Substitutions in a minibinder against Immediate-early protein 2

The target is Immediate-early protein 2 from Streptomyces, or possibly one domain of it.

Target sequence: MPDYDALMPVIRIVHRTFLPPSEAWLRLTDWERHGAQVPLTRTIVTTAPPNGAGTVFTARTGVGRITFDDPMEVVLWQPPTPGAPGTPGLVRLEKRGRTVTGWAEIEVRPVPAGGSEVHWRESLRVRPLPRFLDPLVTAAGRVFFGRALRGLLRP

Starting minibinder: NKKLIKKLTKKLIKYIKKIAPIIAKAVKIDSKMQATAAAGPSAANLAELAKLEAQFDKTLFPAQKQIGKFLVTLEKYKDAVEEEEKAERANN

Predicted structure:
């Protein structure tokens, strides 16, 4: 039987920045900054520093006294390395909650002319929603993850 | 219970009806941004991108809170459905 989550479309966002790969990486992996990009949301990192594989954090969205938690685990952590050429940075997150499932990857590619090209790939499912709403979920993800990416990389 | 599930369903539908047209409009602006970026980094294109980004952010602003409310409501809905399923098993 096919893996139901493997059939979901992958949201792909590409953004070019003048930031060098190491600086773009630091901004993109500062998980507490991610919460600031999403309304009514803060990030709670529950694992001890430093960040790396095994880091667990929760994006907590609050409306009054009620919260929604989106817990995530870092399962792959490959910081960019300097060099000629340098190596790309890559991080993979798995969503660990019961309502929103999926994964995200952030890749930071050095650009030979300078700066970085950031690739954000994400697949997500909102489990209780009927499947005919999947295009809306994907469209919302594309626009909000794109906005978040621009915010994290803004000088 | 079933009364709570019906109430939460009505709220979820209300939030979707508010969110969906905003997302559709934002996707159109995002497509224009992608096309402008692909045309190259001329001064005219960079000015147009800045204008489109401001329009994009303004369009998305009203959806931000509604999505948060939707997600919180969805979590309550899941809890209510699980409690109803548990109650039905206990009554068999």
């Amino acid at each position: 039987m096919p893996d139901y989550d493997a059939l979901m479309p992958v949201i792909r966002i590409v953004h070019r920045t003048f930031l060098p790969p190491s600086e773009a990486w630091l901004r993109l992996t500062d998980w507490e900054r991610h919460g600031a990009q999403v309304p009514l949301t803060r990030t709670i990192v529950t694992t001890a520093p430093p960040n790396g594989a095994g880091t667990v954090f929760t994006a907590r969205t609050g409306v009054g006294r009620i919260t929604f938690d989106d817990p995530m685990e870092v399962v792959l952590w490959q910081p960019p390395t300097p060099g000629a050429p340098g190596t790309p940075g890559l991080v993979r997150l798995e969503k660990r909650g019961r309502t929103v499932t999926g994964w995200a990857e952030i890749e930071v590619r050095p650009v030979p002319a300078g700066g970085s090209e950031v690739h954000w790939r994400e697949s997500l499912r909102v489990r209780p929603l009927p499947r005919f709403l999947d295009p809306l979920v994907t469209a919302a993800g594309r626009v909000f993850f794109g906005r978040a990416l621009r915010g994290l990389l803004r000088p | 219970n079933k009364k709570l599930i019906k109430k939460l369903t009505k709220k979820l539908i209300k939030y979707i009806k508010k969110i969906a047209p905003i997302i559709a409009k934002a996707v159109k602006i995002d497509s224009k941004m992608q096309a402008t970026a692909a045309a190259g980094p001329s001064a005219a294109n960079l000015a147009e991108l800045a204008k489109l980004e401001a329009q994009f952010d303004k369009t998305l602003f009203p959806a931000q809170k509604q999505i948060g409310k939707f997600l919180v409501t969805l979590e309550k809905y899941k809890d209510a459905v699980e409690e109803e399923e548990k109650a039905e098993r206990a009554n068999n």

All structures and outcomes described here are a model's predictions, plausible but untested by experiment.

Step 1. Asp79Trp, in the binder's second helix, leaves the ranking about the same. The aspartate forms a salt bridge with target Arg98, whereas the tryptophan finds no lasting partner. That bridge appears dispensable, perhaps because binder Glu82 also pairs with the arginine. The starting design is kept.

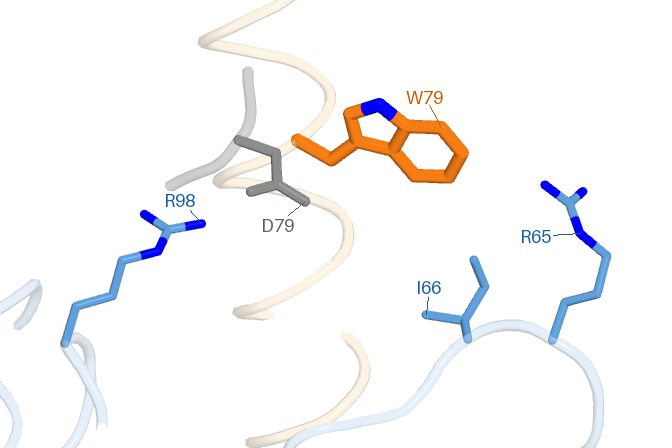
Asp79Trp near target Arg65, Ile66 and Arg98, with the old side chain in gray, the new one in orange and target residues in blue. In every panel, a dashed line is a polar contact in that particular model; the text follows the consensus of the predictions, so the two can differ.

Step 2. Phe56Tyr/Asp79Glu ranks lower and is dropped. Binder Phe56 lies against target Val143, Arg147 and Arg150; tyrosine adds a hydrogen bond to the Val143 backbone but loses Arg150. Glu79, though still acidic, gives up the bridge to target Arg98. Losing that bridge is harmless in step 1, so suspicion falls on the tyrosine, although neither substitution is tested alone.

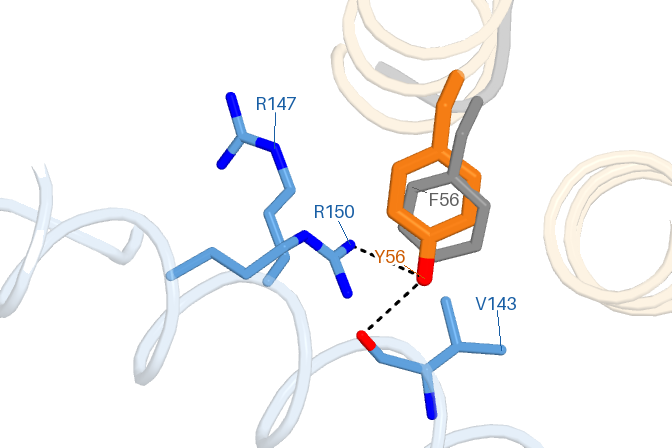
Phe56Tyr beside target Val143, Arg147 and Arg150.

Step 3. Val27Phe/Asp30Tyr, in the first helix, is predicted to bind worse than the start. Phenylalanine reaches target Arg142 and Val143, where valine only grazes the surface. Tyrosine rests on target Gly146 but removes the aspartate's salt bridge to Arg142. The added aromatic contact may not repay the lost charge pair.

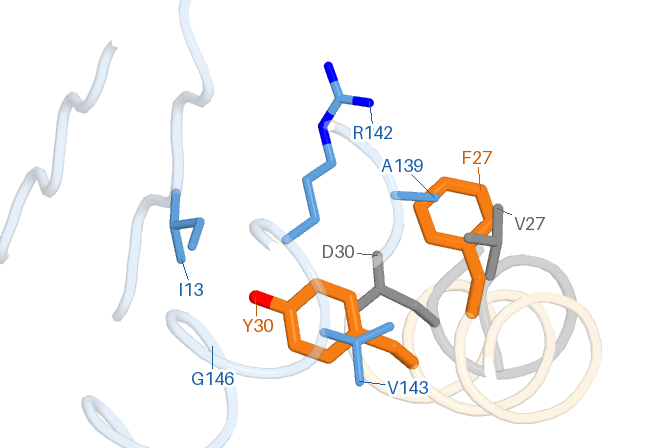
Val27Phe/Asp30Tyr with target Ala139, Arg142, Val143 and Gly146.

Step 4. Leu74Arg brings a predicted gain and becomes the best design so far. The local contacts do not explain it: leucine sits against target Thr99 and Pro128, while arginine only brushes Pro128. The benefit may arise elsewhere, since binder Ile16 now meets target Leu133, binder Ser31 hydrogen-bonds to target Arg142, and binder Gln64 trades target Phe144 for Leu40. Arg74 is carried forward.

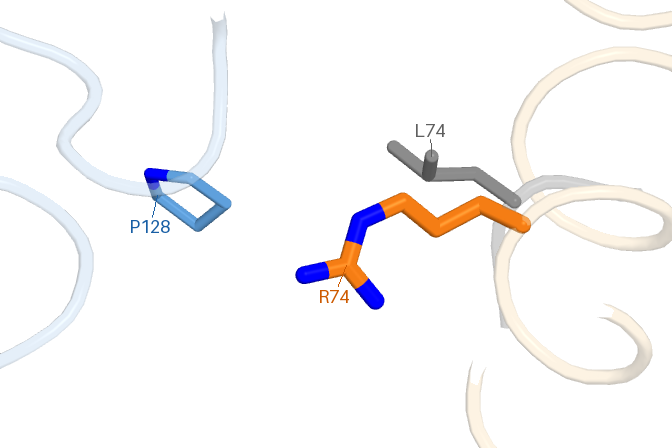
Leu74Arg near target Pro128, with the old binder overlaid on the new pose.

Step 5. With Gln64Met, predicted affinity is essentially unchanged, so glutamine stays. Methionine keeps the contacts with target Pro39 and Leu40 and adds Val38 and Phe144, as suits a flexible nonpolar side chain. Losses elsewhere, including the contact of binder Ile23 with target Phe144, may cancel the benefit.

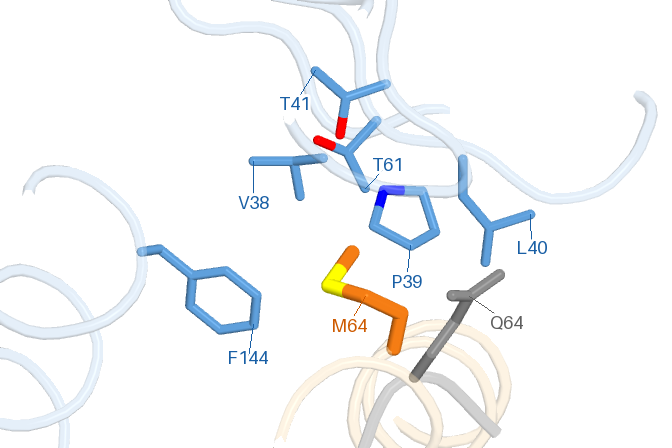
Gln64Met among target Val38, Pro39, Leu40 and Phe144.

Step 6. Ser31Asn/Phe56Leu ranks level with the best design so far and is not adopted. Asparagine preserves the serine's hydrogen bond to target Arg142. Leucine holds on to target Val143 but lacks the ring's contact with Arg147. Each substitution keeps the character of its position, one polar and one hydrophobic, which may be why the pair is tolerated.

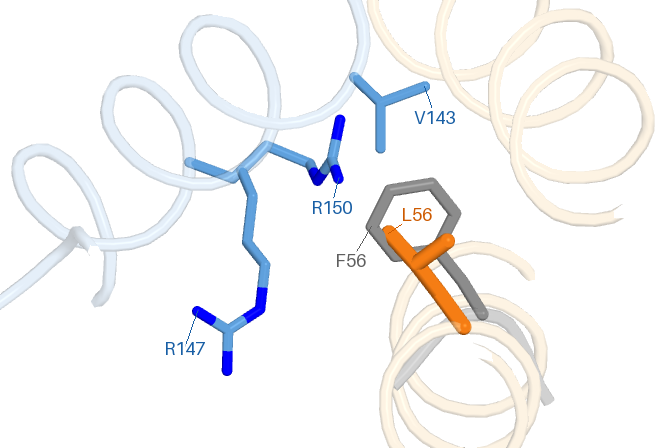
Phe56Leu with target Val143, Arg147 and Arg150.

Step 7. Ala20Gln/Ile23Val causes a large predicted loss. Binder Ala20 touches target Leu136, and binder Ile23 spans target Leu136, Ala139, Ala140 and Phe144. Afterward, glutamine has no stable contact, valine reaches only Leu136, and the binder shifts on the target. This nonpolar helix face probably needs a close hydrophobic fit, though the blame cannot be divided between the substitutions.

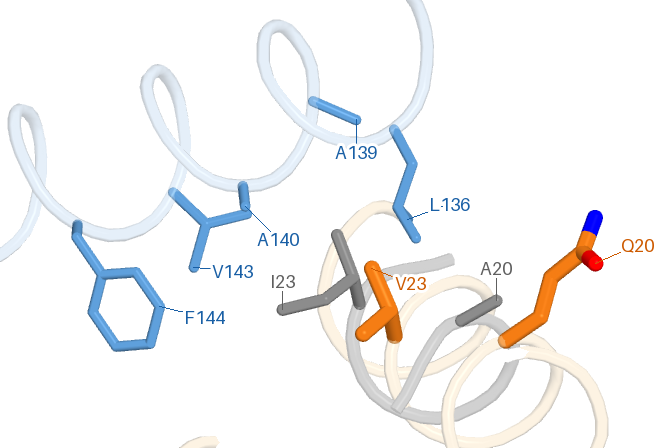
Ala20Gln/Ile23Val facing target Leu136, Ala139, Ala140 and Phe144.

Step 8. By the model, Ala26Val/Ser31Met is much less likely to bind. Valine contacts target Val143 as alanine does, while methionine loses the serine's hydrogen bond to target Arg142. Binder Ile23 also parts from target Ala140 and Phe144, and binder Leu60 from target Val143. Extra bulk at either position may disturb the neighboring hydrophobic packing.

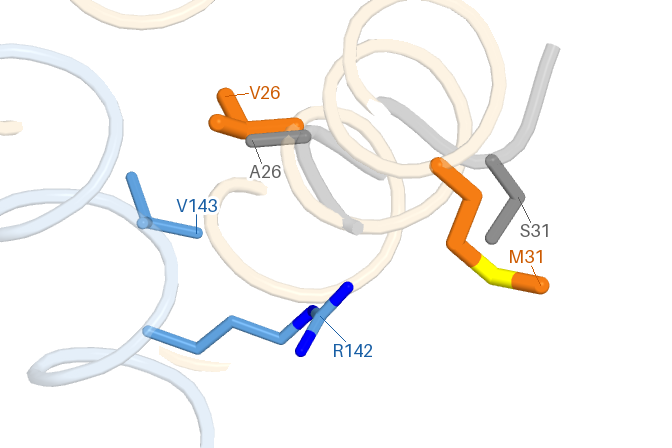
Ala26Val/Ser31Met next to target Arg142 and Val143.

Step 9. Tyr77Trp ranks far lower. Tyrosine makes no consistent contact, whereas tryptophan lies against target Arg127 and Pro128, and the binder's first helix gains contacts along the same stretch. Farther away, binder Ser31 loses target Arg142 and binder Gln64 loses target Leu40. Accommodating the larger ring at one end may loosen the other.

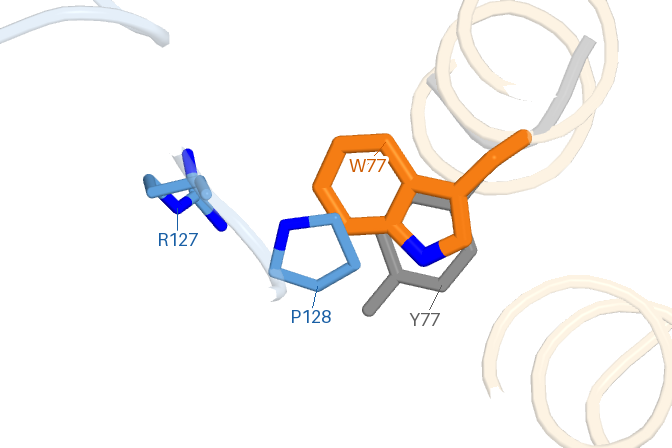
Tyr77Trp by target Arg127 and Pro128, with the old binder superimposed on the new pose.

Step 10. Phe56Leu alone makes no appreciable difference to predicted binding and is set aside. Phenylalanine presses against target Val143 and Arg147, while leucine here only skims them and Arg150. Binder Gln34 and Ala37 pick up target Ile13 and His15, as binder Ile23 and Ile67 release target Phe144. An aromatic ring at position 56 seems unnecessary.

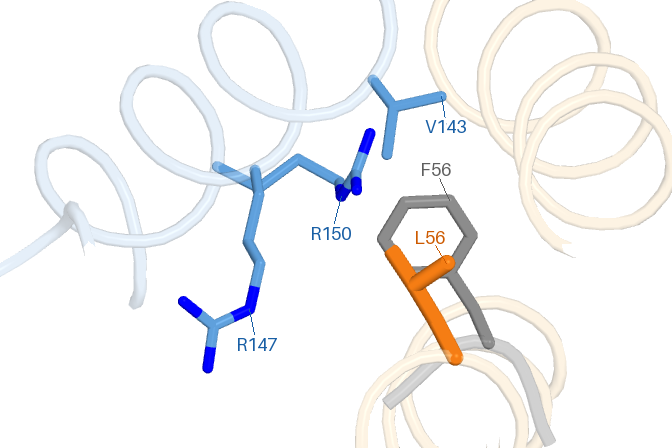
Phe56Leu opposite target Val143, Arg147 and Arg150.

Step 11. Predicted affinity for Ala26Met/Phe56Asp is lower. Methionine extends the alanine's contact with target Val143 to Phe144, and aspartate replaces the ring's packing with a salt bridge to target Arg147. Both look reasonable locally, but the binder moves, its Leu60 leaving target Val143 and its Gln64 leaving target Pro39. That displacement may outweigh the new contacts.

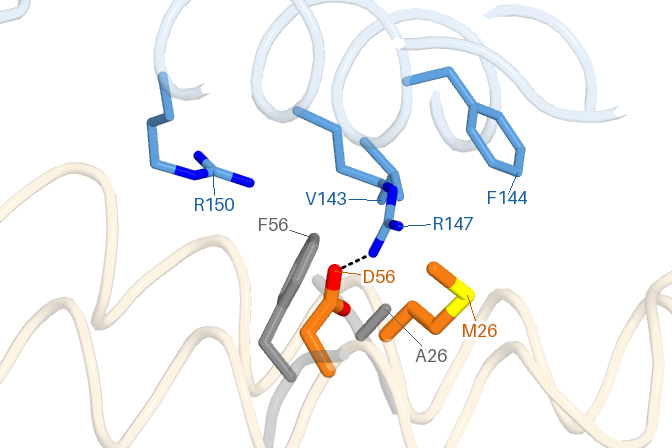
Ala26Met/Phe56Asp with target Val143, Phe144, Arg147 and Arg150.

Step 12. Phe56Lys is predicted to bind worse. Lysine stays against target Val143 and hydrogen-bonds to its backbone, but loses the packing with target Arg147 and brings a positive charge close to Arg150. Repulsion from this arginine-rich part of the target is a likely cause.

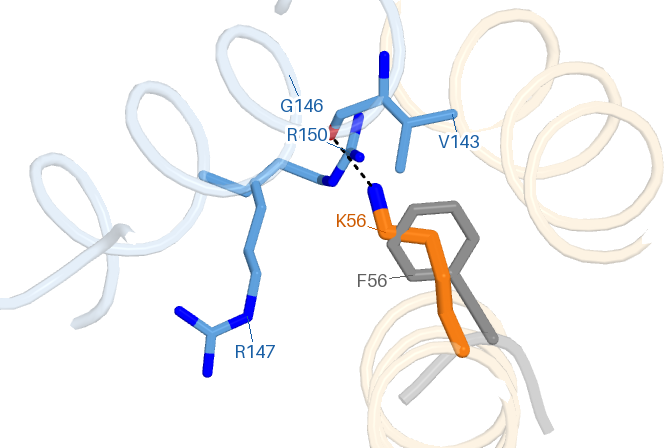
Phe56Lys near target Val143, Gly146, Arg147 and Arg150.

Step 13. Gly68Asn produces a large predicted loss. Glycine lies just within reach of target Leu40 and Val63, and asparagine presses on Leu40. Binder Gln64 then loses target Leu40, binder Val72 loses target Val63, and binder Ile23 loses target Phe144. Having no side chain here probably lets the second helix sit close to the target.

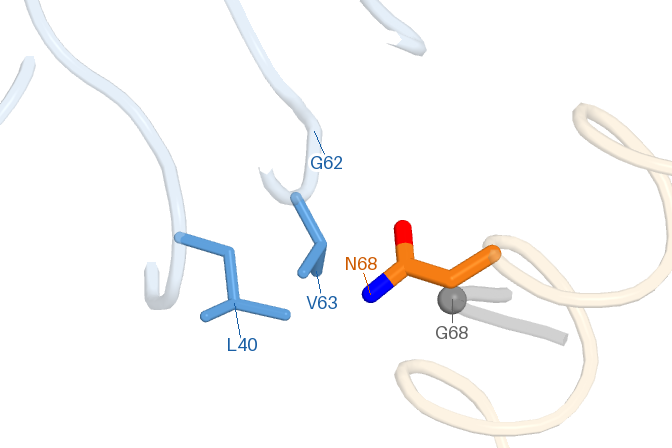
Gly68Asn beside target Leu40, Gly62 and Val63.

Step 14. Asp30Glu/Val72Leu ranks about the same and is not kept. Aspartate pairs with target Arg142 and Arg150; glutamate retains the Arg150 bridge and lays its longer chain against Val143 and Gly146. Leucine keeps the valine's contact with target Val63 but not Ile66. These conservative substitutions seem to exchange contacts of similar worth.

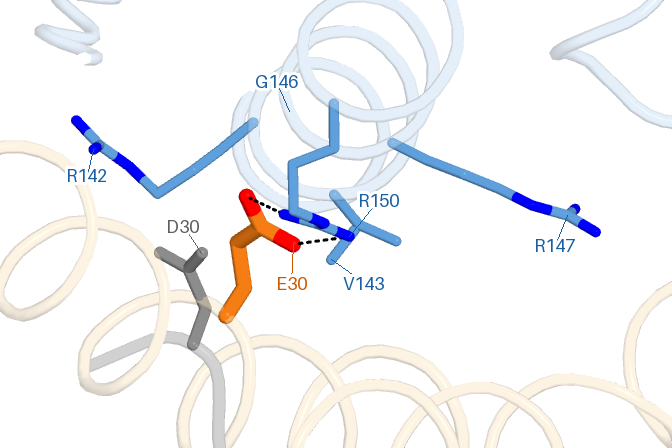
Asp30Glu among target Arg142, Val143, Gly146 and Arg150.

Step 15. Gln34Asn makes the design less likely to bind, by the model. Glutamine has no persistent partner, and the shorter asparagine comes only into marginal contact with target Arg142. The contacts offer no clear explanation for the loss.

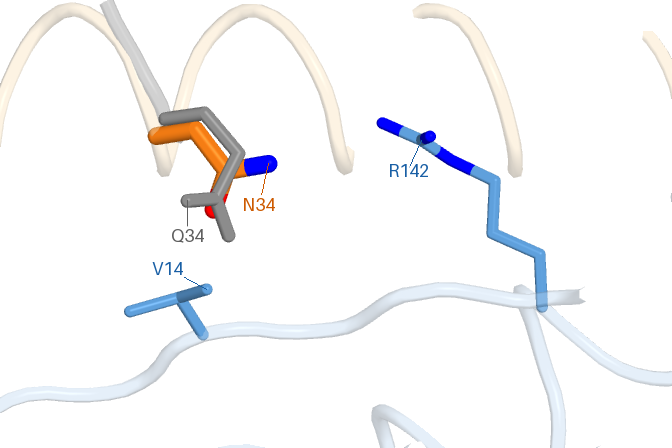
Gln34Asn with target Val14 and Arg142.

Step 16. Arg74Tyr is predicted to bind about equally well, so arginine remains. Where arginine only grazes target Pro128, tyrosine nestles among target Phe68, Thr99 and Val126 through Leu129, hydrogen-bonding to the Arg127 backbone. However, binder Ala20, Ile23 and Gln64 lose target Leu136, Phe144 and Pro39, respectively. The richer local packing may be paid for elsewhere.

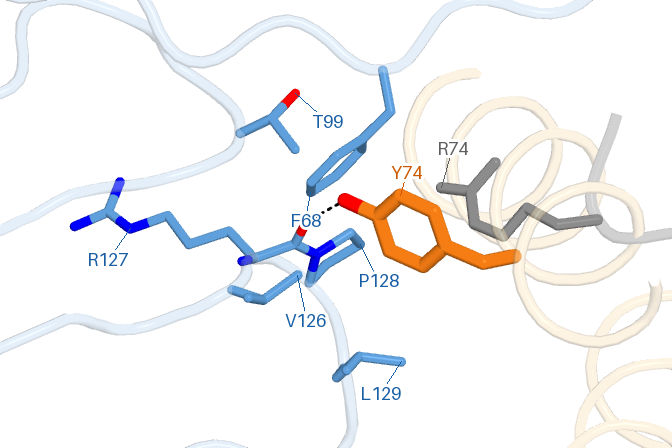
Arg74Tyr amid target Phe68, Thr99 and Val126 through Leu129.

Step 17. Ile67Trp/Leu71Tyr ranks far lower. Tryptophan touches target Phe144 just as isoleucine does, and tyrosine settles on target Thr61 and Phe68, where leucine makes only glancing contacts. The binder changes position, its Ile23 losing target Phe144 and its Asp30 and Ser31 losing target Arg142. One or both rings may be too bulky for this part of the interface.

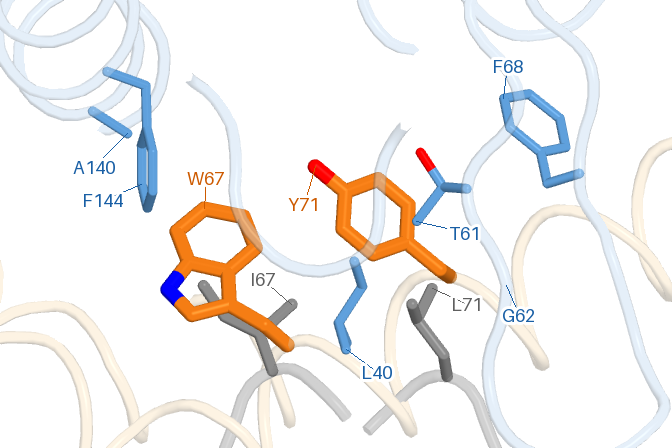
Ile67Trp/Leu71Tyr facing target Leu40, Thr61, Phe68 and Phe144.

Step 18. Phe56Leu/Lys65Val ranks higher, and both substitutions are kept. Leucine gives up the ring's packing against target Val143 and Arg147 and just reaches Arg150. Valine lightly touches target Leu40 and Val63, where lysine has no regular contact. The binder resettles: its Glu53 and Leu60 engage target Arg147 and its Ile19 meets target Leu136, while its Ala26 leaves target Val143. Since Phe56Leu alone is neutral, Lys65Val probably makes the difference, by itself or together with the leucine.

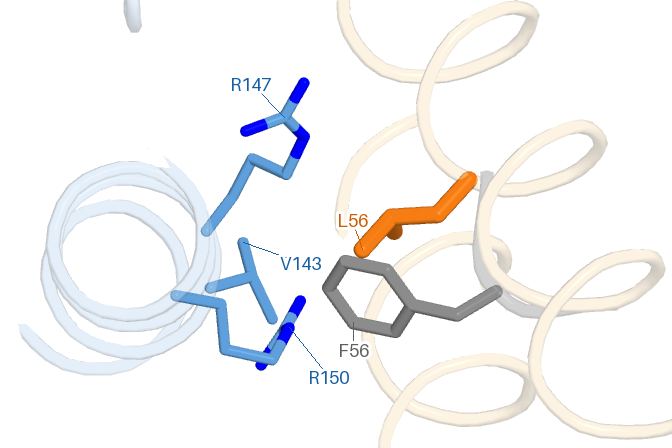
Phe56Leu alongside target Val143, Arg147 and Arg150.

The best design overall carries Phe56Leu/Lys65Val/Leu74Arg. It ranks far higher than the start, and its interface is predicted with confidence.

Final sequence: NKKLIKKLTKKLIKYIKKIAPIIAKAVKIDSKMQATAAAGPSAANLAELAKLEAQLDKTLFPAQVQIGKFLVTREKYKDAVEEEEKAERANN

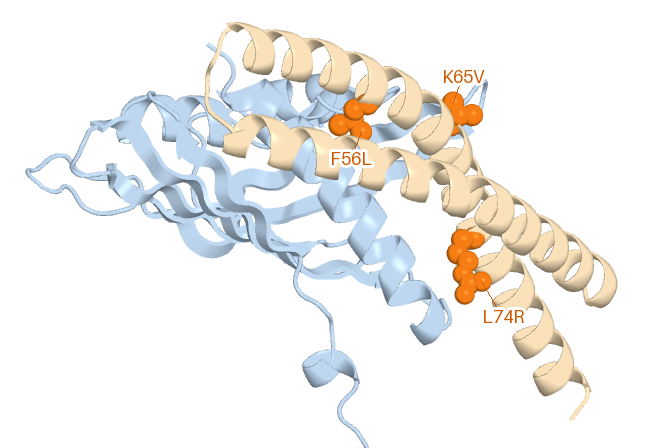
The whole final complex, with the target in pale blue, the binder in pale orange and the side chains of Phe56Leu/Lys65Val/Leu74Arg as orange spheres.

The predictions favor a closely fitted hydrophobic center. On the binder's first helix, Ile16, Ile19, Ala20 and Ile23 cover the target patch formed by Leu133, Leu136, Ala139 and Ala140. On the second, binder Leu60, Ala63 and Ile67 gather around target Phe144, and binder Leu71 and Val72 meet target Phe68. Binder Gln64 adds hydrogen bonds to target Thr41 and Thr61, although methionine is tolerated there in an earlier design.

Around this center, the modelled complex pairs acidic side chains with the target's arginines: binder Asp30, Glu53 and Asp57 face the target's cluster of Arg147, Arg150 and Arg154, and binder Glu82 pairs with target Arg98. The predictions prefer arginine or tyrosine to leucine at binder position 74, and favor phenylalanine or leucine at 56, with the leucine best accompanied by valine at 65.

They argue against lysine at binder position 56, asparagine at 34 or in place of Gly68, and tryptophan at 77. Paired substitutions also counsel caution about changing Ala20 and Ile23, enlarging positions 26 and 31, or placing aromatic rings at 27 and 30 or at 67 and 71. For this target, the model favors side chains that let both helices sit well over those that merely add contacts of their own.